Side-chain changes in a nanobody designed against AlpA

The starting design is a 126-residue nanobody modelled against AlpA, a putative DNA-binding transcriptional regulator from Nesterenkonia. Every structure and binding effect described here is computed, and none has been measured.

Target sequence: MEAENLPPLMTTKQVSELTGIPEGSLKYFRHRGHGGPRSFALTPRAIRYSRESVLEWISERMQADEQISA

Starting nanobody: QVQLVESGGGLVQAGGSLRLSCAASGNISPINLWGWYRQTPGSQRELVATIFLYNPYYAGNTNYVDSVKGRFTISGDNAKNTVYLQMSSLKPEDTAVYYCNLKGFGPSSLRFRKYWGQGTQVTVSS

The predicted pose of the binder on its target:
């Protein structure tokens, strides 16, 4: 998944391609209720992540890495 | 591949203001964490402020070290690949070399490419 043109709603596969996190790990985080970008059910069988939720999560990870590196 | 050039440093009296700029040349990621750091002789670099930018949709979360909150503002201009540090109410303890840092988010992983500028001196006289 190329970062220049993120779709407004992303699938678990698209988030996995962007972040390098395996889909299984993303599903685990979703089931657990924390640890990954926030998701929602577009339909009962269709899970989506808003682009904004994914970017917010990436921002938090990059900022946490900065504090640990300091 | 990427170079960062800081500018805007100099000598200023306490209570004064300066605006630092950091421009990136070359191909940078669309998803970046920019930072300003400062360092005095004999100490490690201290984080001052960060801003998260995603061109063109998100000019995002900022963070500041407590000692500069309310006095310094970080901002970005995605069209120019540039970030700024507006420094106000300057104190002698703000005297340091200020460095620009860029973390670019890489595709397909959470690996970050990091770049540093050469630094710009800020001197605040009492």
């Amino acid at each position: 998944m190329e970062a220049e043109n993120l779709p407004p709603l992303m699938t678990t596969k698209q988030v996995s391609e962007l972040t390098g996190i395996p889909e299984g790990s993303l599903k685990y985080f979703r089931h657990r209720g924390h640890g990954g970008p926030r998701s929602f059910a577009l339909t009962p069988r269709a899970i989506r992540y808003s682009r904004e939720s994914v970017l917010e999560w990436i921002s938090e990870r990059m900022q946490a890495d900065e504090q640990i590196s300091a | 591949q990427v170079q960062l050039v800081e500018s805007g440093g100099g000598l200023v009296q306490a209570g004064g203001s300066l605006r630092l700029s950091c421009a990136a040349s070359g191909n940078i990621s669309p998803i970046n964490l920019w930072g300003w750091y400062r360092q005095t002789p004999g100490s490690q670099r201290e984080l001052v402020a960060t801003i998260f930018l995603y061109n063109p949709y998100y000019a995002g979360n900022t963070n500041y070290v407590d000692s500069v909150k309310g006095r310094f503002t970080i901002s970005g201009d995605n069209a120019k690949n540039t970030v700024y540090l507006q420094m106000s109410s300057l104190k002698p303890e703000d005297t340091a070399v200020y460095y620009c840092n860029l973390k670019g988010f890489g595709p397909s992983s959470l690996r970050f490419r990091k770049y540093w500028g050469q630094g710009t001196q800020v001197t605040v006289s009492s």

Residues are numbered sequentially along each chain, without an antibody numbering scheme. The nanobody's three binding loops, CDR1 to CDR3, gather around the target helix bearing Leu55, Ile58 and Met62. CDR1 and CDR2 also reach the target's N-terminal Ala3 and Glu4, while CDR3 meets its Leu18, Thr19, Asp65 and Glu66. Each mutant is compared with the parent, meaning the best design so far, and changes are always in the nanobody.

1. What does changing Tyr57 to Phe in CDR2 do? Predicted binding is essentially unchanged, so the parent stays. Tyrosine lies against the target's Arg51, whereas phenylalanine only grazes the target's Glu4. The hydroxyl seems to contribute little in this setting.

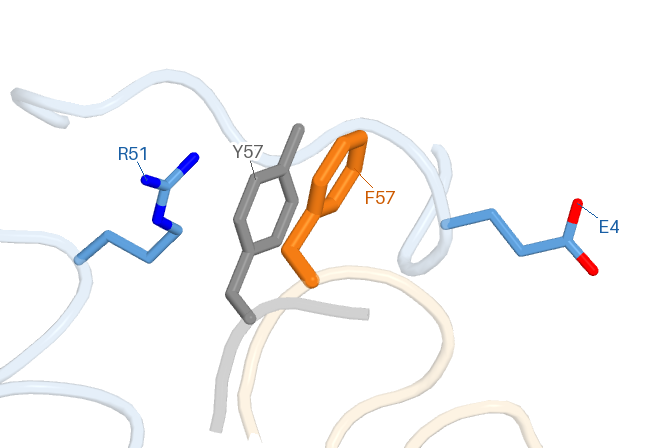
Tyr57 to Phe near the target's Glu4 and Arg51, with the old side chain gray, the new one orange and target residues blue. Dashes in these pictures mark polar contacts in a single prediction; some don't hold up in repeat predictions, and the text doesn't count them.

2. How does the nanobody fare with Phe52 to Ile in CDR2 and Pro107 to Leu in CDR3? It is a far poorer predicted binder, with no reliable placement on the target. Phe52 covers the target's Leu55, Ile58, Ser59 and Met62, while Pro107 only brushes the target's Leu18. Losing the broad ring is a plausible cause, but the changes are not separated.

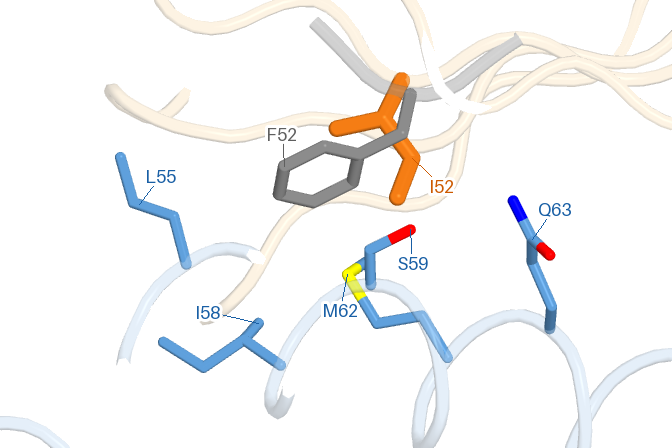
Phe52 to Ile, overlaid on the parent's pose, beside the target's Leu55, Ile58, Ser59 and Met62.

3. What follows from Phe105 to Ala in CDR3? This is predicted to weaken binding, and the mutant's position becomes uncertain. The ring rests on a hydrophobic patch formed by the target's Leu18, Ile58 and Met62, which a lone methyl group probably cannot cover.

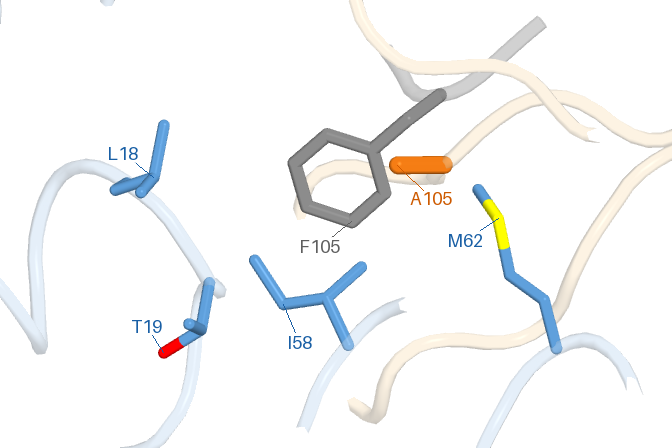
Phe105 to Ala with the target's Leu18, Thr19, Ile58 and Met62.

4. What is the effect of Gly104 to Leu with Leu110 to Gly, both in CDR3? The pair is expected to help, and the mutant becomes the parent. Position 104 skims the target's Met62 before and after. Position 110 gives up a backbone hydrogen bond to the target's Thr19 and packing on its Trp57. The nanobody's Phe112 gains the target's Arg61, but Tyr37 and Lys103 lose their bonds to the target's Glu66. These contacts do not explain the gain, and neither change can be credited alone.

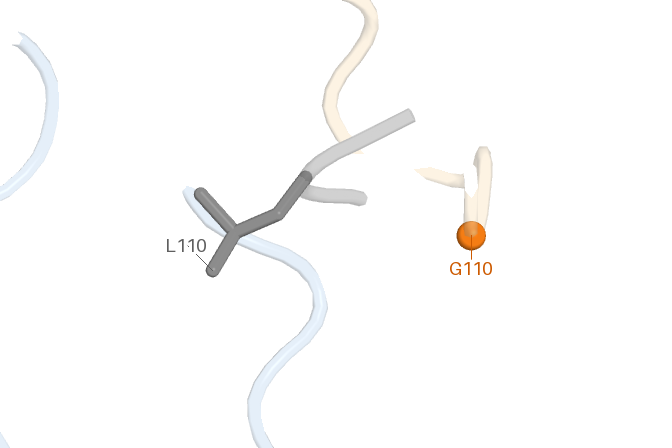
Leu110 to Gly, with the earlier nanobody overlaid on the mutant's pose and no target residue near enough to draw.

5. What happens with Tyr54 to Phe in CDR2 and Pro107 to Phe in CDR3? They are predicted to destabilize the complex severely, leaving no dependable pose. Tyr54 hydrogen-bonds to the target's backbone at Ala3, Glu4 and Leu6, which a phenylalanine side chain cannot do. Pro107 sits against the target's Leu18, where a large ring might crowd. Either change could be responsible.

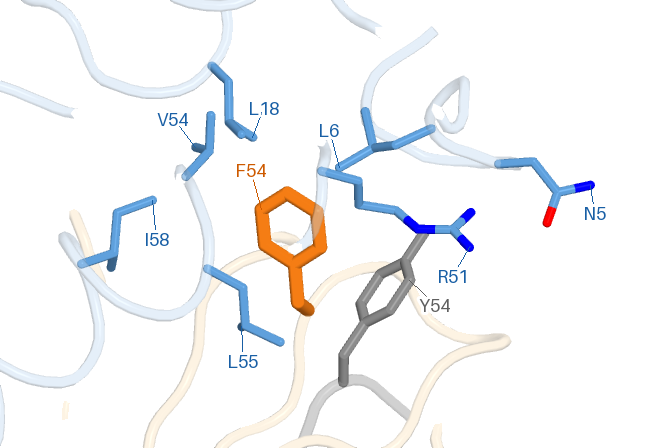
Tyr54 to Phe among the target's Asn5, Leu6, Arg51 and Leu55.

6. How do Pro107 to Gly and Lys114 to Arg in CDR3 affect the complex? Together they are expected to hurt. Glycine makes only glancing contact where proline packed on the target's Leu18. Lys114 forms a salt bridge with the target's Asp65 and a hydrogen bond to its Gln67 backbone; arginine keeps the first, drops the second and adds a bridge to Glu66. Looser packing or a floppier loop may outweigh the extra charge pairing.

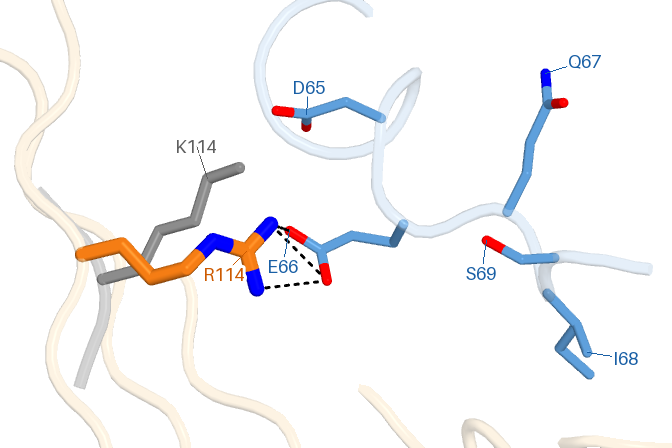
Lys114 to Arg beside the target's Asp65, Glu66 and Gln67.

7. What comes of Lys103 to Ile with Phe112 to Leu in CDR3? Predicted binding is much weaker, and the model cannot place the mutant with confidence. Lys103 donates hydrogen bonds to the target's backbone at Met62 and Asp65, and Phe112 lies across the target's Arg61, Met62 and Asp65. Removing a donor and a ring together probably undermines the hold on this helix end, though their shares are unknown.

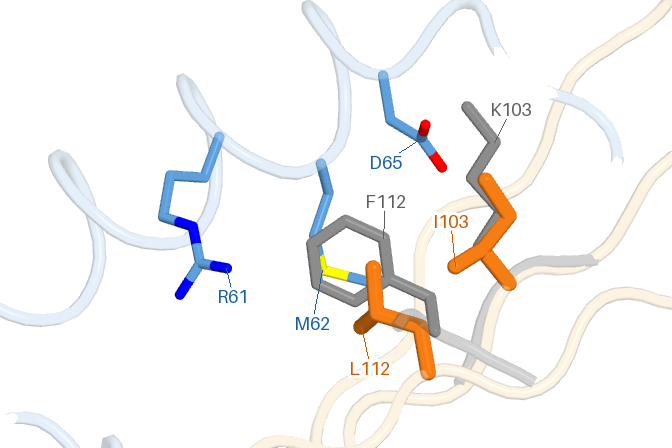
Lys103 to Ile and Phe112 to Leu, overlaid on the parent's pose, with the target's Arg61, Met62 and Asp65.

8. And what about Lys103 to Tyr alone? The mutant is a poorer predicted binder. Tyrosine packs on the target's Met62, Asp65 and Glu66 and hydrogen-bonds to Asp65, but lysine's bond to the Met62 backbone is gone. A positive charge likely suits this acidic stretch better than a neutral side chain, which also fits the isoleucine mutant.

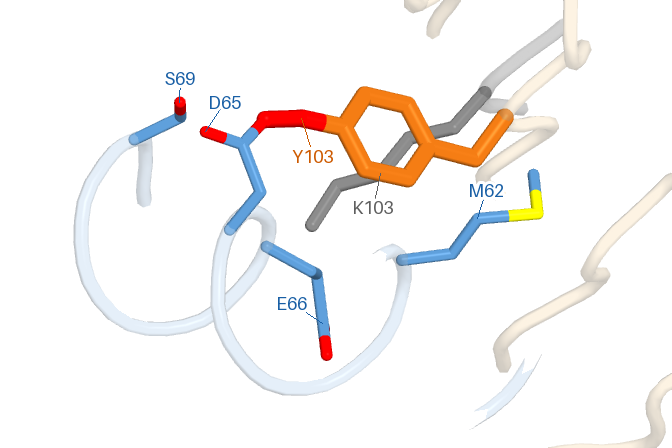
Lys103 to Tyr near the target's Met62, Asp65 and Glu66.

9. Where do Phe105 to Asp and Pro107 to Leu in CDR3 leave the design? They are predicted to weaken binding. Aspartate loses the target's Ile58 and hardly reaches its Leu18 and Met62, while the new leucine only skims the target's Leu18 and Thr19. A small charged group is an unlikely match for this oily patch, consistent with the alanine result, although position 107 may contribute.

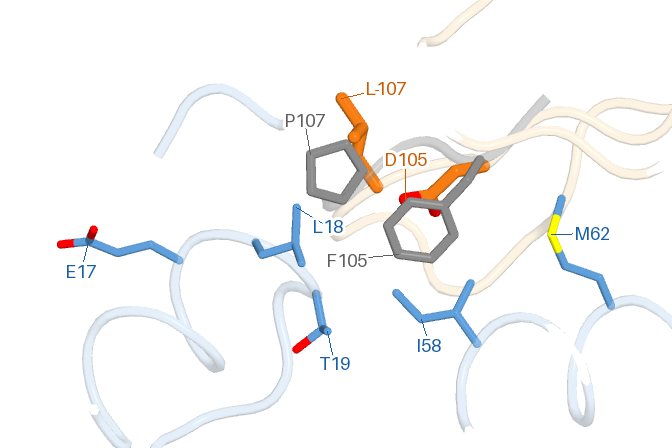
Phe105 to Asp and Pro107 to Leu with the target's Leu18, Thr19, Ile58 and Met62.

10. What results from Ile31 to Tyr and Asn32 to Gly in CDR1? These are expected to hurt badly, and no trustworthy pose emerges. Ile31 nestles against the target's Ala3, Leu55 and Ile58, while Asn32 just touches the target's Met62. Tyrosine may be too bulky, or glycine may loosen the loop.

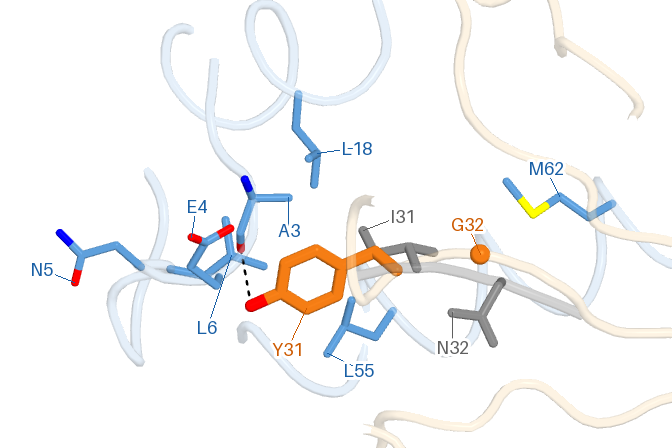
Ile31 to Tyr and Asn32 to Gly near the target's Ala3, Leu55 and Met62.

11. How does Phe52 to Leu in CDR2 combine with Phe105 to Ala in CDR3? The combination is predicted to destabilize the complex greatly, and its arrangement is unresolved. Both rings normally rest on the target's Ile58 and Met62. The drop exceeds that for Phe105 to Ala alone, suggesting that Phe52 also matters, though the parent has changed since then.

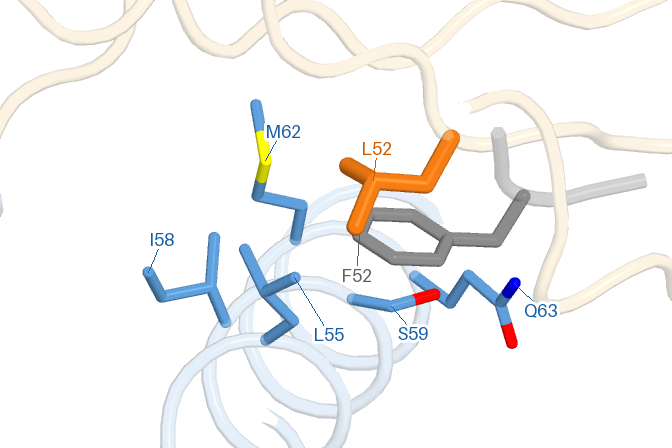
Phe52 to Leu beside the target's Leu55, Ile58, Ser59 and Met62.

12. What does Asn55 to Arg in CDR2 do? It is predicted to strengthen binding and is carried forward. Neither side chain holds a consistent contact with the target, so direct contacts do not account for the result. Elsewhere, the nanobody's Phe112 shifts from the target's Arg61 to its Glu66, and Ile31 and Phe52 lose some packing. General attraction to an acidic target is one possibility.

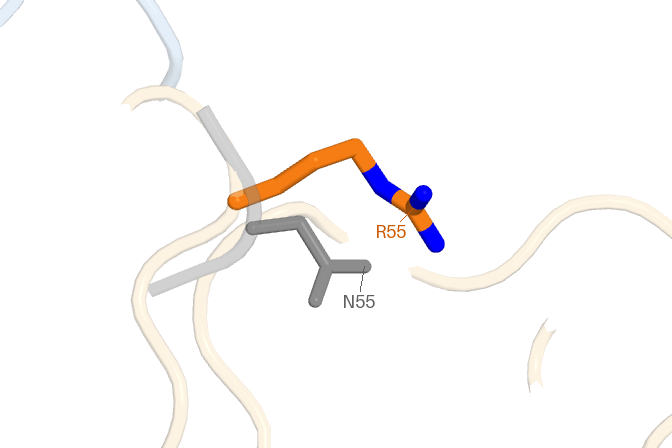
Asn55 to Arg, with no target residue close enough to show.

13. What is the consequence of Arg111 to Gln in CDR3? The mutant is a much poorer predicted binder. Arginine lies along the target's Gln67 and hydrogen-bonds to its Ser69 backbone; the shorter, neutral glutamine keeps no lasting contact. The nanobody's Ser108 also loses its backbone hydrogen bonds to the target's Glu17 and Leu18, so arginine may help position the whole loop.

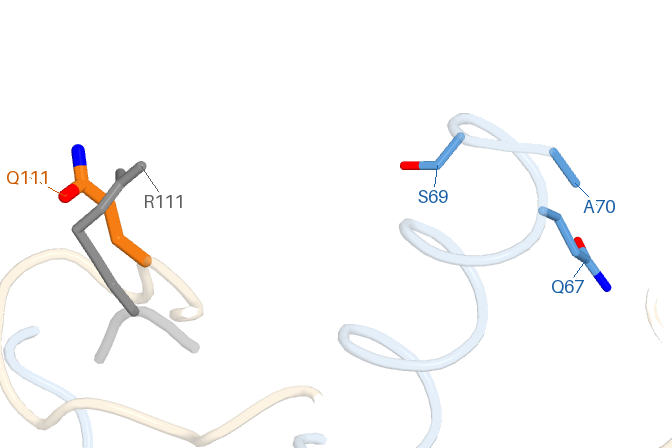
Arg111 to Gln near the target's Gln67, Ser69 and Ala70.

14. How does the complex respond to Gly106 to Asp in CDR3? A large destabilization is predicted. Glycine lightly touches the target's Leu18, aspartate makes no persistent contact, and the nanobody's Ser108 again loses its backbone bonds. The loop may need glycine's conformational freedom, or the negative charge may be unwelcome near an acidic target.

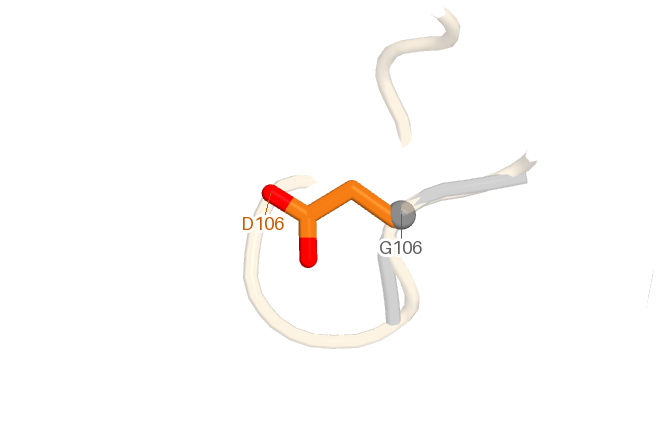
Gly106 to Asp, with no target residue within drawing distance.

15. What happens on changing Leu33 to Val in CDR1? This is expected to hurt considerably. Leucine reaches the target's Met62 and Gln63, but valine reaches only Met62. The nanobody also loses Pro56's packing on the target's Glu4, Lys103's salt bridge to its Asp65 and Ser108's bond to its Glu17. The shorter side chain may let the whole nanobody shift.

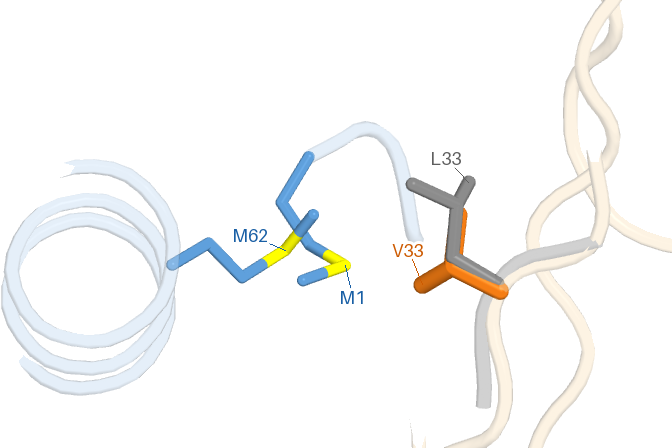
Leu33 to Val, with the parent overlaid on the mutant's pose, near the target's Met1 and Met62.

16. What about Pro107 to Val in CDR3? It is expected neither to help nor to hurt, and proline stays. In this parent, proline packs on the target's Ala3, while valine packs on the target's Leu18. One small hydrophobic contact apparently substitutes for another.

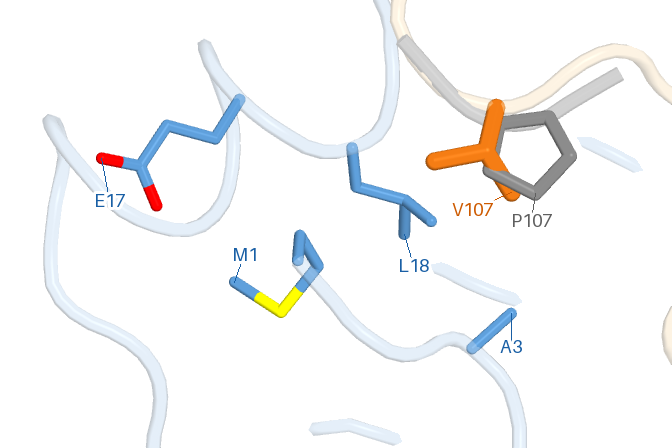
Pro107 to Val with the target's Ala3, Glu17 and Leu18.

17. What do Tyr58 to Pro in CDR2 and Ser108 to Gly in CDR3 bring? They are predicted to stabilize the complex, making this mutant the parent. Position 58 has no regular target contact either way, and glycine keeps serine's backbone hydrogen bonds to the target's Glu17 and Leu18. The nanobody's Arg55 now packs on the target's Glu4, and its Tyr57 on the target's Leu55. Proline may reshape CDR2, but neither change is tested alone.

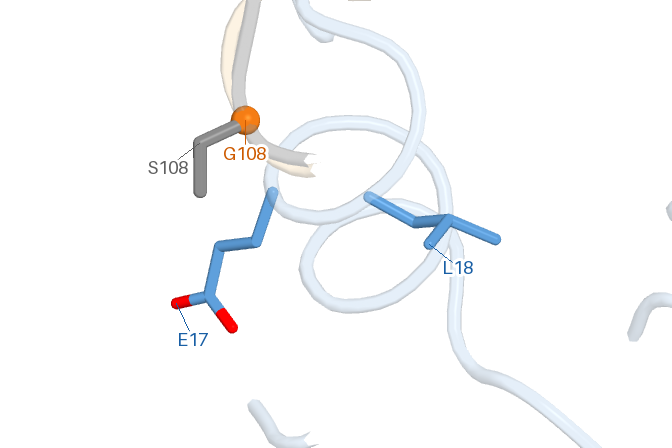
Ser108 to Gly beside the target's Glu17 and Leu18.

18. How does Pro107 to Val fare in this parent? Predicted binding is about the same, so the change is not kept. Position 107 again trades the target's Ala3 for its Leu18. The nanobody's Arg55 and Tyr57 lose packing on the target's Glu4 and Arg51, respectively, at no evident net cost.

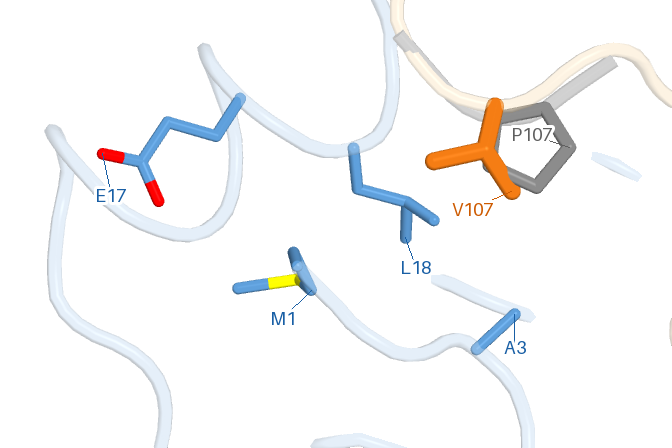
Pro107 to Val near the target's Met1, Ala3, Glu17 and Leu18.

The best design overall is mutant 17, which carries Asn55 to Arg, Tyr58 to Pro, Gly104 to Leu, Leu110 to Gly and Ser108 to Gly. It is a far better predicted binder than the start, with a confidently modelled interface.

Final nanobody: QVQLVESGGGLVQAGGSLRLSCAASGNISPINLWGWYRQTPGSQRELVATIFLYRPYPAGNTNYVDSVKGRFTISGDNAKNTVYLQMSSLKPEDTAVYYCNLKLFGPGSGRFRKYWGQGTQVTVSS

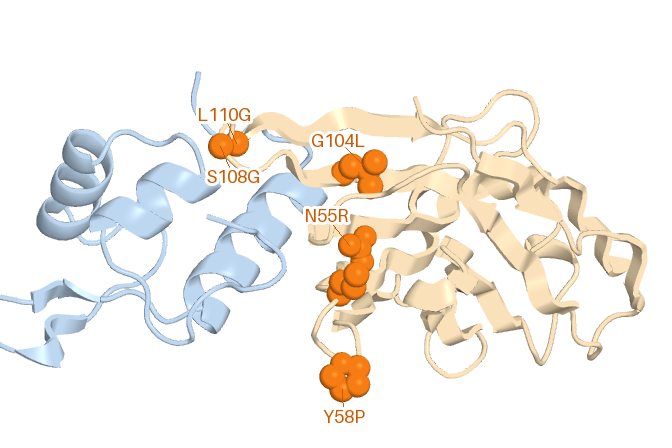
The whole final complex, with the target pale blue, the nanobody pale orange and side chains that differ from the start as orange spheres.

The predictions favor hydrophobic cover over the target's Leu18, Leu55, Ile58 and Met62. In the nanobody, that means Phe105 and Leu33, each supported by a single change, and probably Phe52, Phe112 and Ile31, which are changed only in pairs. Position 107 accepts proline or valine.

Around that core, the models favor positive side chains facing acidic ones. In the final design, the nanobody's Lys103 and Lys114 pair with the target's Asp65, and its Arg55 with the target's Glu4. Arg111 is also worth keeping, although it is not among the final design's main contacts. The target's backbone offers further attachment, at Ala3 and Leu6 for the nanobody's Tyr54, and from Glu17 to Thr19 for the main chain of Gly108 and Gly110.

The predictions argue against shrinking the core side chains, introducing aspartate at nanobody positions 105 or 106, and replacing Lys103 or Arg111 with neutral residues.